# Reshaping a minibinder against a histidine kinase domain

The binder covers a long helical surface on a bacterial protein containing a histidine kinase dimerization/phospho-acceptor domain. Nonpolar patches alternate along this surface with polar and charged side chains. The binder has 91 residues in three helices, the first two providing most of the contact.

Target sequence: SLGELTAGIAHEIQNPLNFVNNFSELNVELIEELKGIRKKVEGDRIQGIGNREQEEEILNDIRENSEKINHHGQRAASIVKGMLQHSRS

Starting binder sequence: STELIIEIIALAEAALDLVEEQIKKVKGKDEFKKVLENLKKAAEYLEEAIKLLKELLIEDGVDEKDFEKEIEKLKKEIKKEQEKEEKKANQ

The two are predicted to dock like this:
């Protein structure tokens, strides 16, 4: 009974953790892209205005991903909390 | 742009704190070994993102003491929001 409950909880935790991992990995990739764009701007003044808009779009994507990371991190934390409370009783 | 980067760092640090709290709670429990591995991977990605974003702020000439203070202020606000959402979910 406890073993069946623990396996079910471990399965439930995987979903929000997959979201946390995927968005966190994506954010690292987006930050690296942002750094690449900044290097181009330093070497080409004419592209500066267009690249500023691209930087802002990437930053907004990173921010949105970060909100999703927090949401799913909170989901995972709530599931772990419930697991620990159940096993103590 | 600087304000947005600081906000993203604060969000990432708040998430890292959540992940590290869960690591402590599940560490040493064999039935959660896979969960622990995923939590550690999440922590690694979050730490790398924070490092890279702070490097960008330094490259932009933002004083480290200044952005660390602002990050901490925003983290406290984010954690208050997390507590509110947790209470709503438990109702």
């Amino acid at each position: 009974s406890l073993g069946e409950l623990t396996a079910g909880i471990a399965h439930e935790i995987q979903n929000p953790l997959n979201f946390v991992n995927n968005f966190s990995e994506l954010n690292v990739e987006l930050i690296e892209e942002l750094k690449g764009i900044r290097k181009k701007v330093e070497g080409d003044r004419i592209q500066g205005i267009g690249n500023r808009e691209q930087e802002e779009e990437i930053l907004n994507d990173i921010r949105e991903n970060s909100e999703k990371i927090n949401h799913h991190g909170q989901r995972a934390a709530s599931i772990v909390k419930g697991m620990l409370q159940h096993s103590r009783s | 742009s600087t304000e947005l980067i600081i906000e993203i760092i604060a969000l990432a640090e708040a998430a890292l704190d959540l992940v590290e709290e869960q690591i402590k709670k599940v560490k040493g429990k064999d039935e959660f070994k896979k969960v622990l591995e995923n939590l550690k991977k999440a922590a690694e990605y979050l730490e790398e993102a924070i490092k890279l974003l702070k490097e960008l702020l330094i490259e932009d000439g933002v004083d480290e003491k200044d952005f660390e203070k602002e990050i901490e202020k925003l983290k406290k606000e984010i954690k208050k929001e997390q507590e509110k959402e947790e209470k709503k979910a438990n109702q």

All structures and binding changes here are computed predictions, with no measurement to confirm them. Each design mutates the working design, the best so far, and is compared with it.

## The two main helices

L18A, in helix 1, is predicted to be deleterious. The binder's Leu18 only grazes target Asn70, Gly73 and Gln74, and alanine makes no lasting contact. Even a lightly touching side chain may usefully fill space.

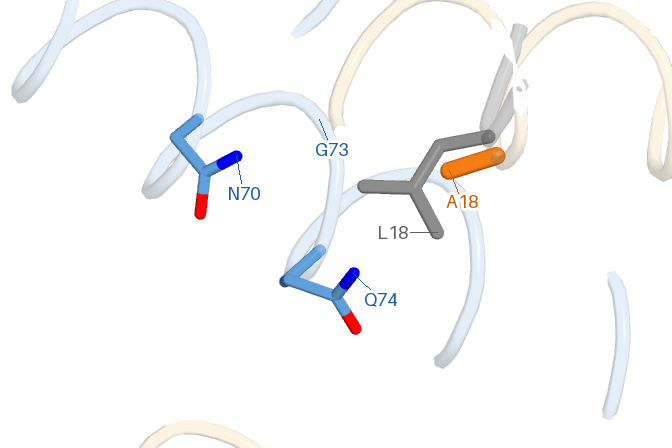
L18A beside target Asn70, Gly73 and Gln74, with the old side chain in gray, the new in orange and the target in blue. The close-ups each come from a single predicted structure, whose polar contacts are dashed; only those that persist from model to model count as bonds in the text.

E55L with L56Y, in helix 2, gives a poorer predicted binder. Leucine at 55 gives up a salt bridge to target Lys35. Tyrosine at 56 still meets target Leu34 and Arg38 and adds hydrogen bonds to Arg38 and the target's own Glu55, but also leaves Lys35. The new bonds apparently do not repay these losses.

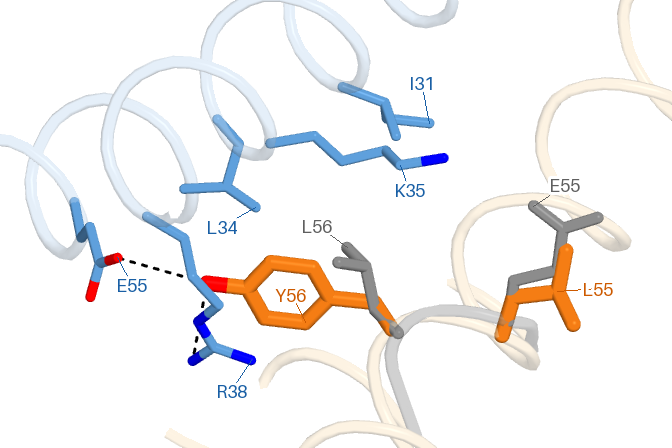
E55L and L56Y near target Leu34, Lys35, Arg38 and Glu55.

For L4F with V35L, the predicted effect is strongly negative. The binder's Leu4 had rested on target Leu59 and Arg63, and its Val35 on target Ile13. No reliable binding arrangement emerges, so crowding by either larger side chain is only a guess.

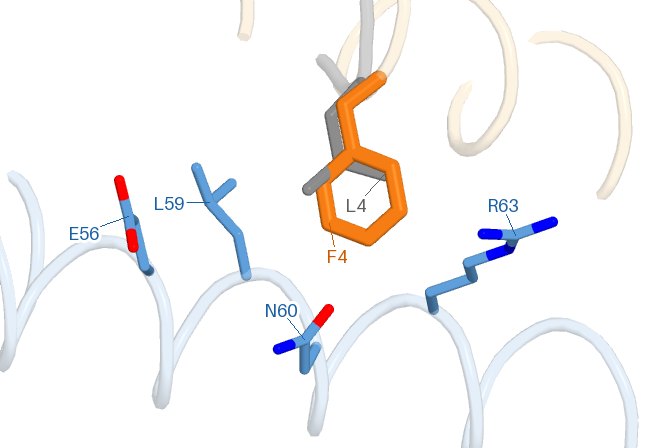
L4F near target Glu56, Leu59, Asn60 and Arg63.

Q22V, in helix 1, is predicted to be beneficial and enters the working design. Like glutamine, valine touches target Ala77, but a compact nonpolar group probably suits that methyl side chain better than an amide does. Elsewhere, binder Leu18 settles against target Gly73 and binder Glu31 gains a hydrogen bond to target Thr6, while helix 2 loses contacts with target Leu17 and Asn21.

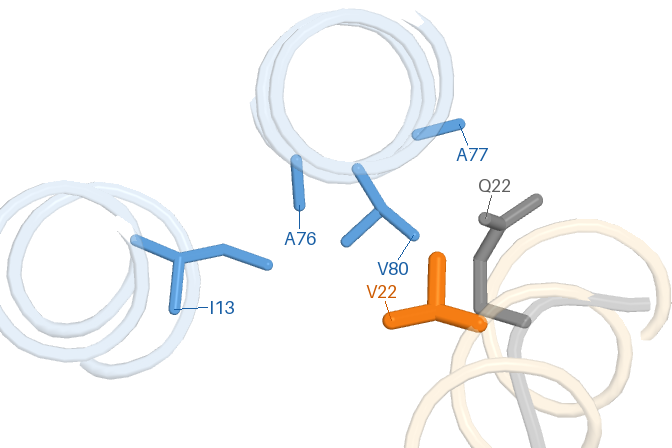
Q22V among target Ile13, Ala76, Ala77 and Val80.

Combining L4M, V26G and L56F has a negative predicted effect. Methionine at 4 keeps target Leu59 but trades Arg63 for Asn60, and phenylalanine at 56 keeps leucine's partners. Glycine at 26 loses target Val80 and may loosen the helix, a plausible cause that this design does not isolate.

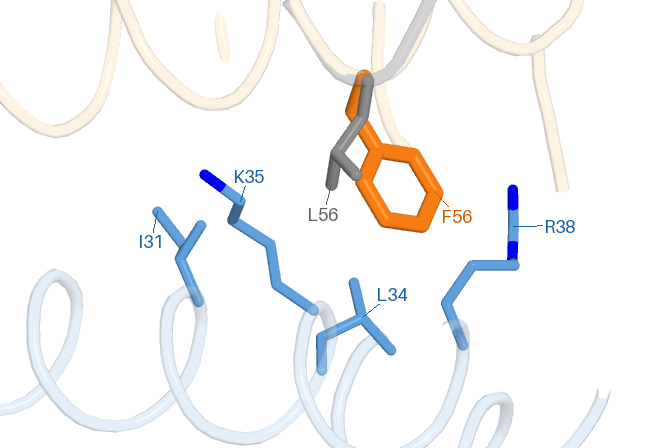
L56F near target Ile31, Leu34, Lys35 and Arg38.

## The loop and the middle of the interface

E31F, A42L and L46H together are predicted to be deleterious. In the binder's loop, phenylalanine at 31 touches target Thr6 and Ala10 but cannot keep glutamate's hydrogen bond, and neighboring Phe32 loses target Ile9 and Ala10. Leucine at 42 gains packing on target Val20 and Asn21, whereas histidine at 46 loosens the contact with target Ser24.

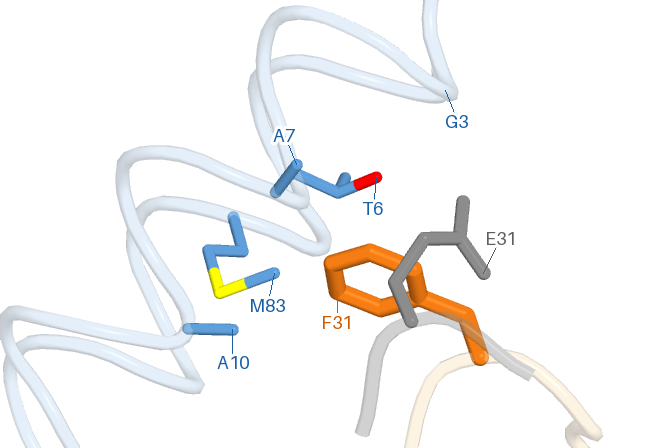
E31F near target Thr6, Ala7, Ala10 and Met83.

A15I with V19M is predicted to be neutral and is not kept. Both helix 1 positions had been marginal contacts. Isoleucine now reaches target Phe23 and Ser24, and methionine lies against target Val20. However, the binder shifts, and its Leu11 loses a backbone hydrogen bond to target Asn70, so gains and losses may cancel.

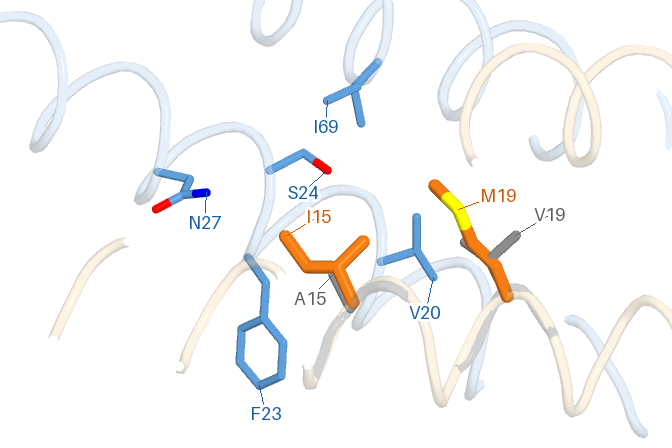
A15I and V19M near target Val20, Phe23 and Ser24, with the earlier binder overlaid on the new arrangement.

K34E, early in helix 2, yields a poorer predicted binder. Lysine only brushes target Gln14, whereas glutamate forms a hydrogen bond with it. The contacts do not explain the decline.

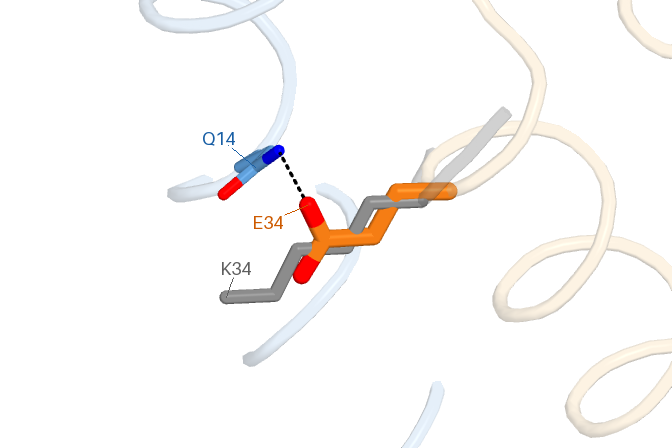
K34E beside target Gln14.

The combination of V26E, F32H and A49L is predicted to be strongly deleterious, and no dependable complex is modelled. Binder Val26 had covered target Val80, and binder Phe32 target Ile9, Ala10 and Met83, while binder Ala49 scarcely reached target Val28 and Ile31. Placing polar groups on the first two nonpolar patches is a likely cost.

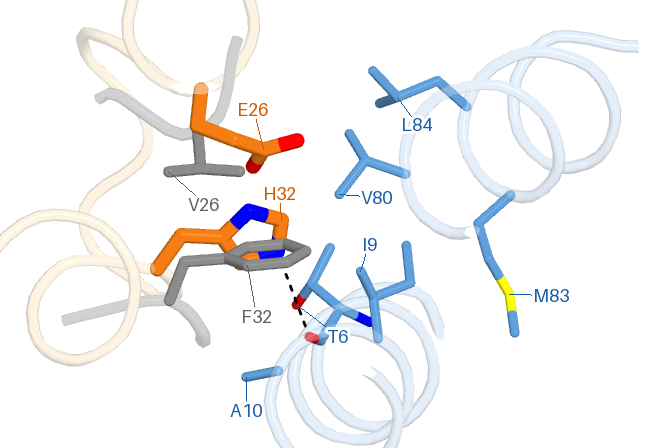
V26E and F32H near target Ile9, Ala10, Val80 and Met83.

L11M, in helix 1, has a strongly negative predicted effect. Methionine retains leucine's packing on target Ser66 and Glu67 and the backbone hydrogen bond to Asn70. Binder Val26 loses target Val80, but the contacts hardly account for so large a change.

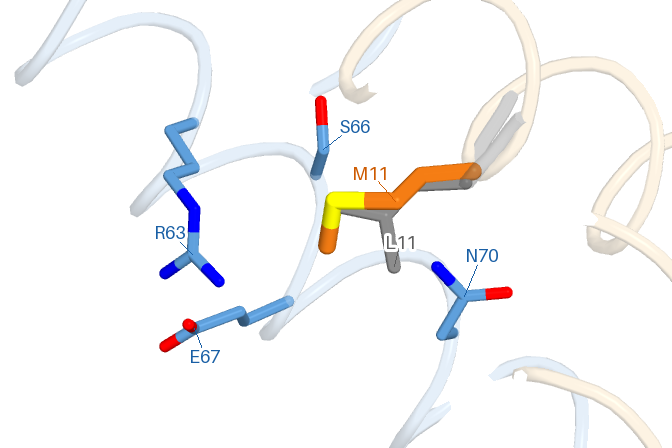
L11M beside target Arg63, Ser66, Glu67 and Asn70.

E31M with L56F makes a much poorer predicted binder, with no trustworthy placement on the target. Methionine cannot reproduce glutamate's hydrogen bond to target Thr6, and a ring replaces the leucine that lay along target Leu34, Lys35 and Arg38. Either could contribute.

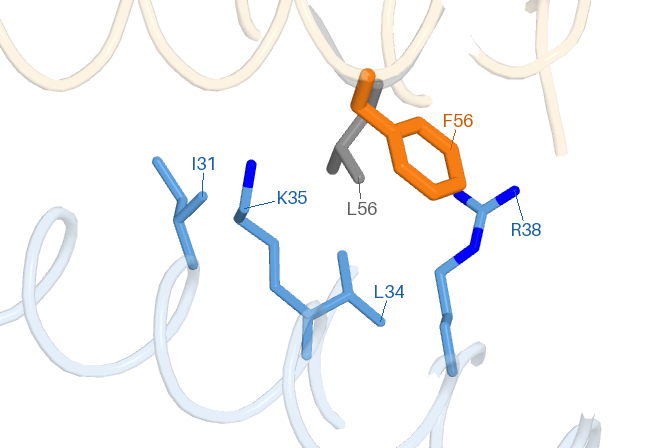
L56F near target Leu34, Lys35 and Arg38, with the variant overlaid on the earlier design's arrangement.

E31L alone is predicted to be strongly deleterious, again leaving the complex unresolved. Glutamate had touched target Thr6 and Ala7 and bonded to the threonine. Since all three designs with a nonpolar residue here have fared worse, this loop position seems to prefer polarity.

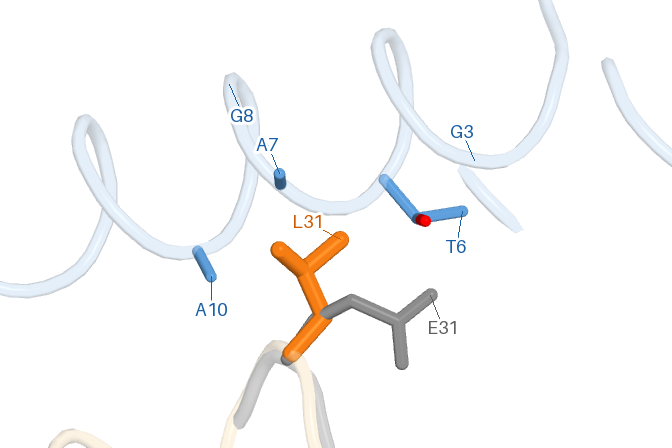
E31L near target Thr6, Ala7 and Ala10, with the variant overlaid on the earlier design's arrangement.

## Helix 1 and the start of helix 2

L11M, K34E and L39A together are predicted to be beneficial, and all three join the working design. Local contacts hardly change: methionine keeps leucine's partners, glutamate grazes target Gln14, and alanine still touches target Leu17. Elsewhere, binder Val22 moves from target Ala77 to Ala76 and Val80, and binder Phe32 gains target Ile13.

L11M and K34E were each unfavorable alone, so their effects depend on context. The smaller residue at 39 may let the helices settle differently, but L39A is never tested by itself.

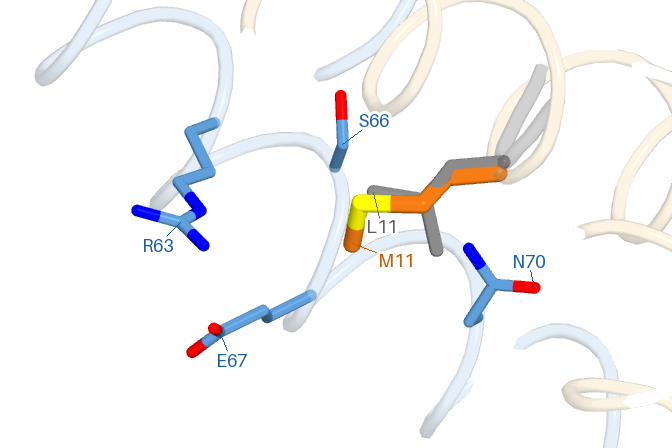
L11M beside target Arg63, Ser66, Glu67 and Asn70.

For E34H, the predicted effect is negative. Histidine, like glutamate, makes only glancing contact with target Gln14, and binder Glu7 regains packing on target Arg63. Neither observation explains the result.

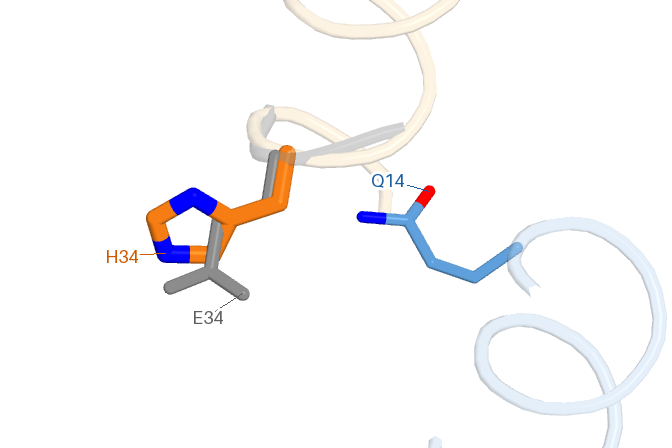
E34H beside target Gln14.

I8S, in helix 1, is predicted to be neutral, so isoleucine stays. Serine gives up packing on target Leu59, Ile62 and Arg63 but forms a hydrogen bond to the Arg63 backbone. That bond, with new contacts from binder Ala15 and Leu46 to target Ile69, may compensate.

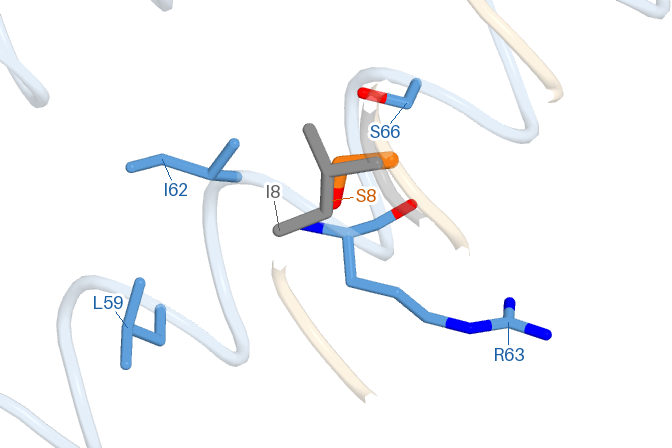
I8S near target Leu59, Ile62, Arg63 and Ser66.

## Along helix 2, from the loop to the far end

A49I with L56M is a better predicted binder and becomes the working design. Where alanine scarcely reached the target, isoleucine fits against its Ser24, Asn27, Val28 and Ile31. Methionine keeps leucine's contacts with target Leu34, Lys35 and Arg38. Filling the space at 49 is the likelier explanation, although the mutations are not separated.

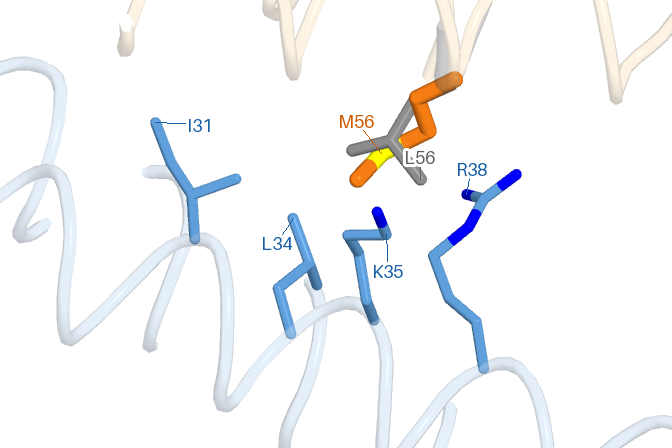
L56M near target Ile31, Leu34, Lys35 and Arg38.

E31N, L46P and E48L are jointly predicted to be neutral and are not adopted. Asparagine touches target Thr6 as glutamate now does, consistent with a polar preference at 31. Leucine at 48 preserves the contact with target Val28. Proline at 46 gains packing on target Ser24, though proline generally strains a helix.

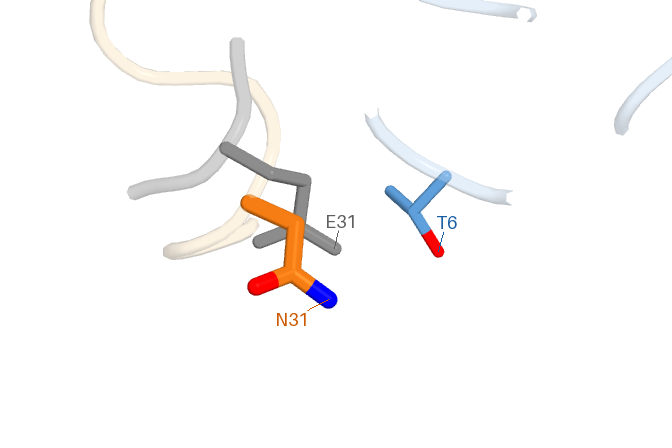
E31N beside target Thr6.

E31K, K41R and D60L have a strongly negative predicted effect. Lysine at 31 leaves target Thr6, while arginine at 41 keeps the contact with target Asn21. Leucine at 60 removes the salt bridge to target Arg38, and binder Met56 loses that arginine too. Weakened contacts at both ends of helix 2 could explain the drop.

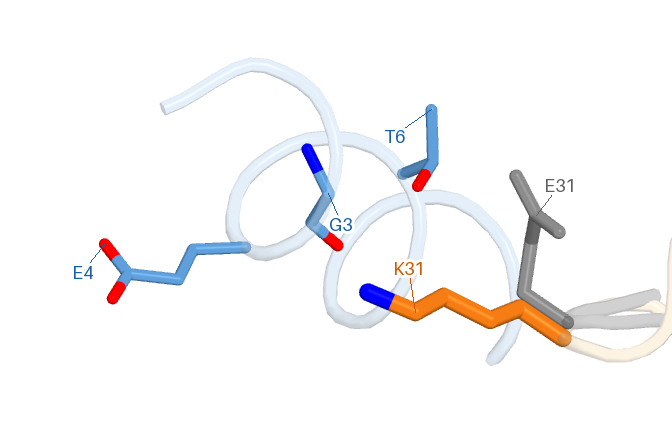
E31K near target Gly3, Glu4 and Thr6.

## What this surface asks of a binder

The best design carries L11M, Q22V, K34E, L39A, A49I and L56M. It is a far better predicted binder than the start, with a confidently modelled interface.

Final binder sequence: STELIIEIIAMAEAALDLVEEVIKKVKGKDEFKEVLENAKKAAEYLEEIIKLLKEMLIEDGVDEKDFEKEIEKLKKEIKKEQEKEEKKANQ

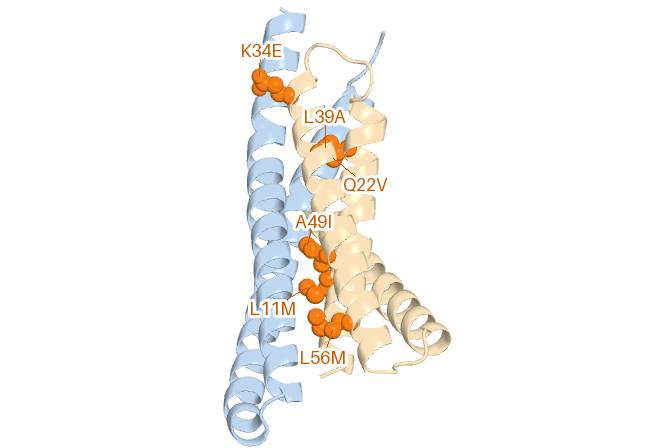
The final complex, with the target in pale blue, the binder in pale orange and the mutated side chains as orange spheres.

The predictions favor nonpolar side chains sized to each patch. On helix 1, binder Leu18 covers target Gly73, Gln74 and Ala77, and compact Val22 meets target Ala76, Ala77 and Val80. The binder's Phe32 spans target Ile9, Ala10, Ile13 and Met83. On helix 2, binder Ile49 fills the space by target Val28 and Ile31, and flexible Met56 follows target Leu34, Lys35 and Arg38. Binder Met11 and Glu34 are favored only together with Ala39.

Polar contacts complete the modelled interface. Binder Glu7, Asp60 and Glu86 form salt bridges with target Arg63, Arg38 and Lys81, respectively. Binder Asn38 bonds to target Gln14 and Asn18, and binder Gln82 to target Asn70. Binder position 31 appears best served by glutamate or asparagine beside target Thr6.

The predictions argue against alanine at binder position 18 and leucine at 31. More tentatively, because the evidence comes from combined mutations, they disfavor other nonpolar residues or lysine at 31, aromatic rings at 56, loss of the nonpolar side chains at 26 and 32, and removal of the acids at 55 and 60.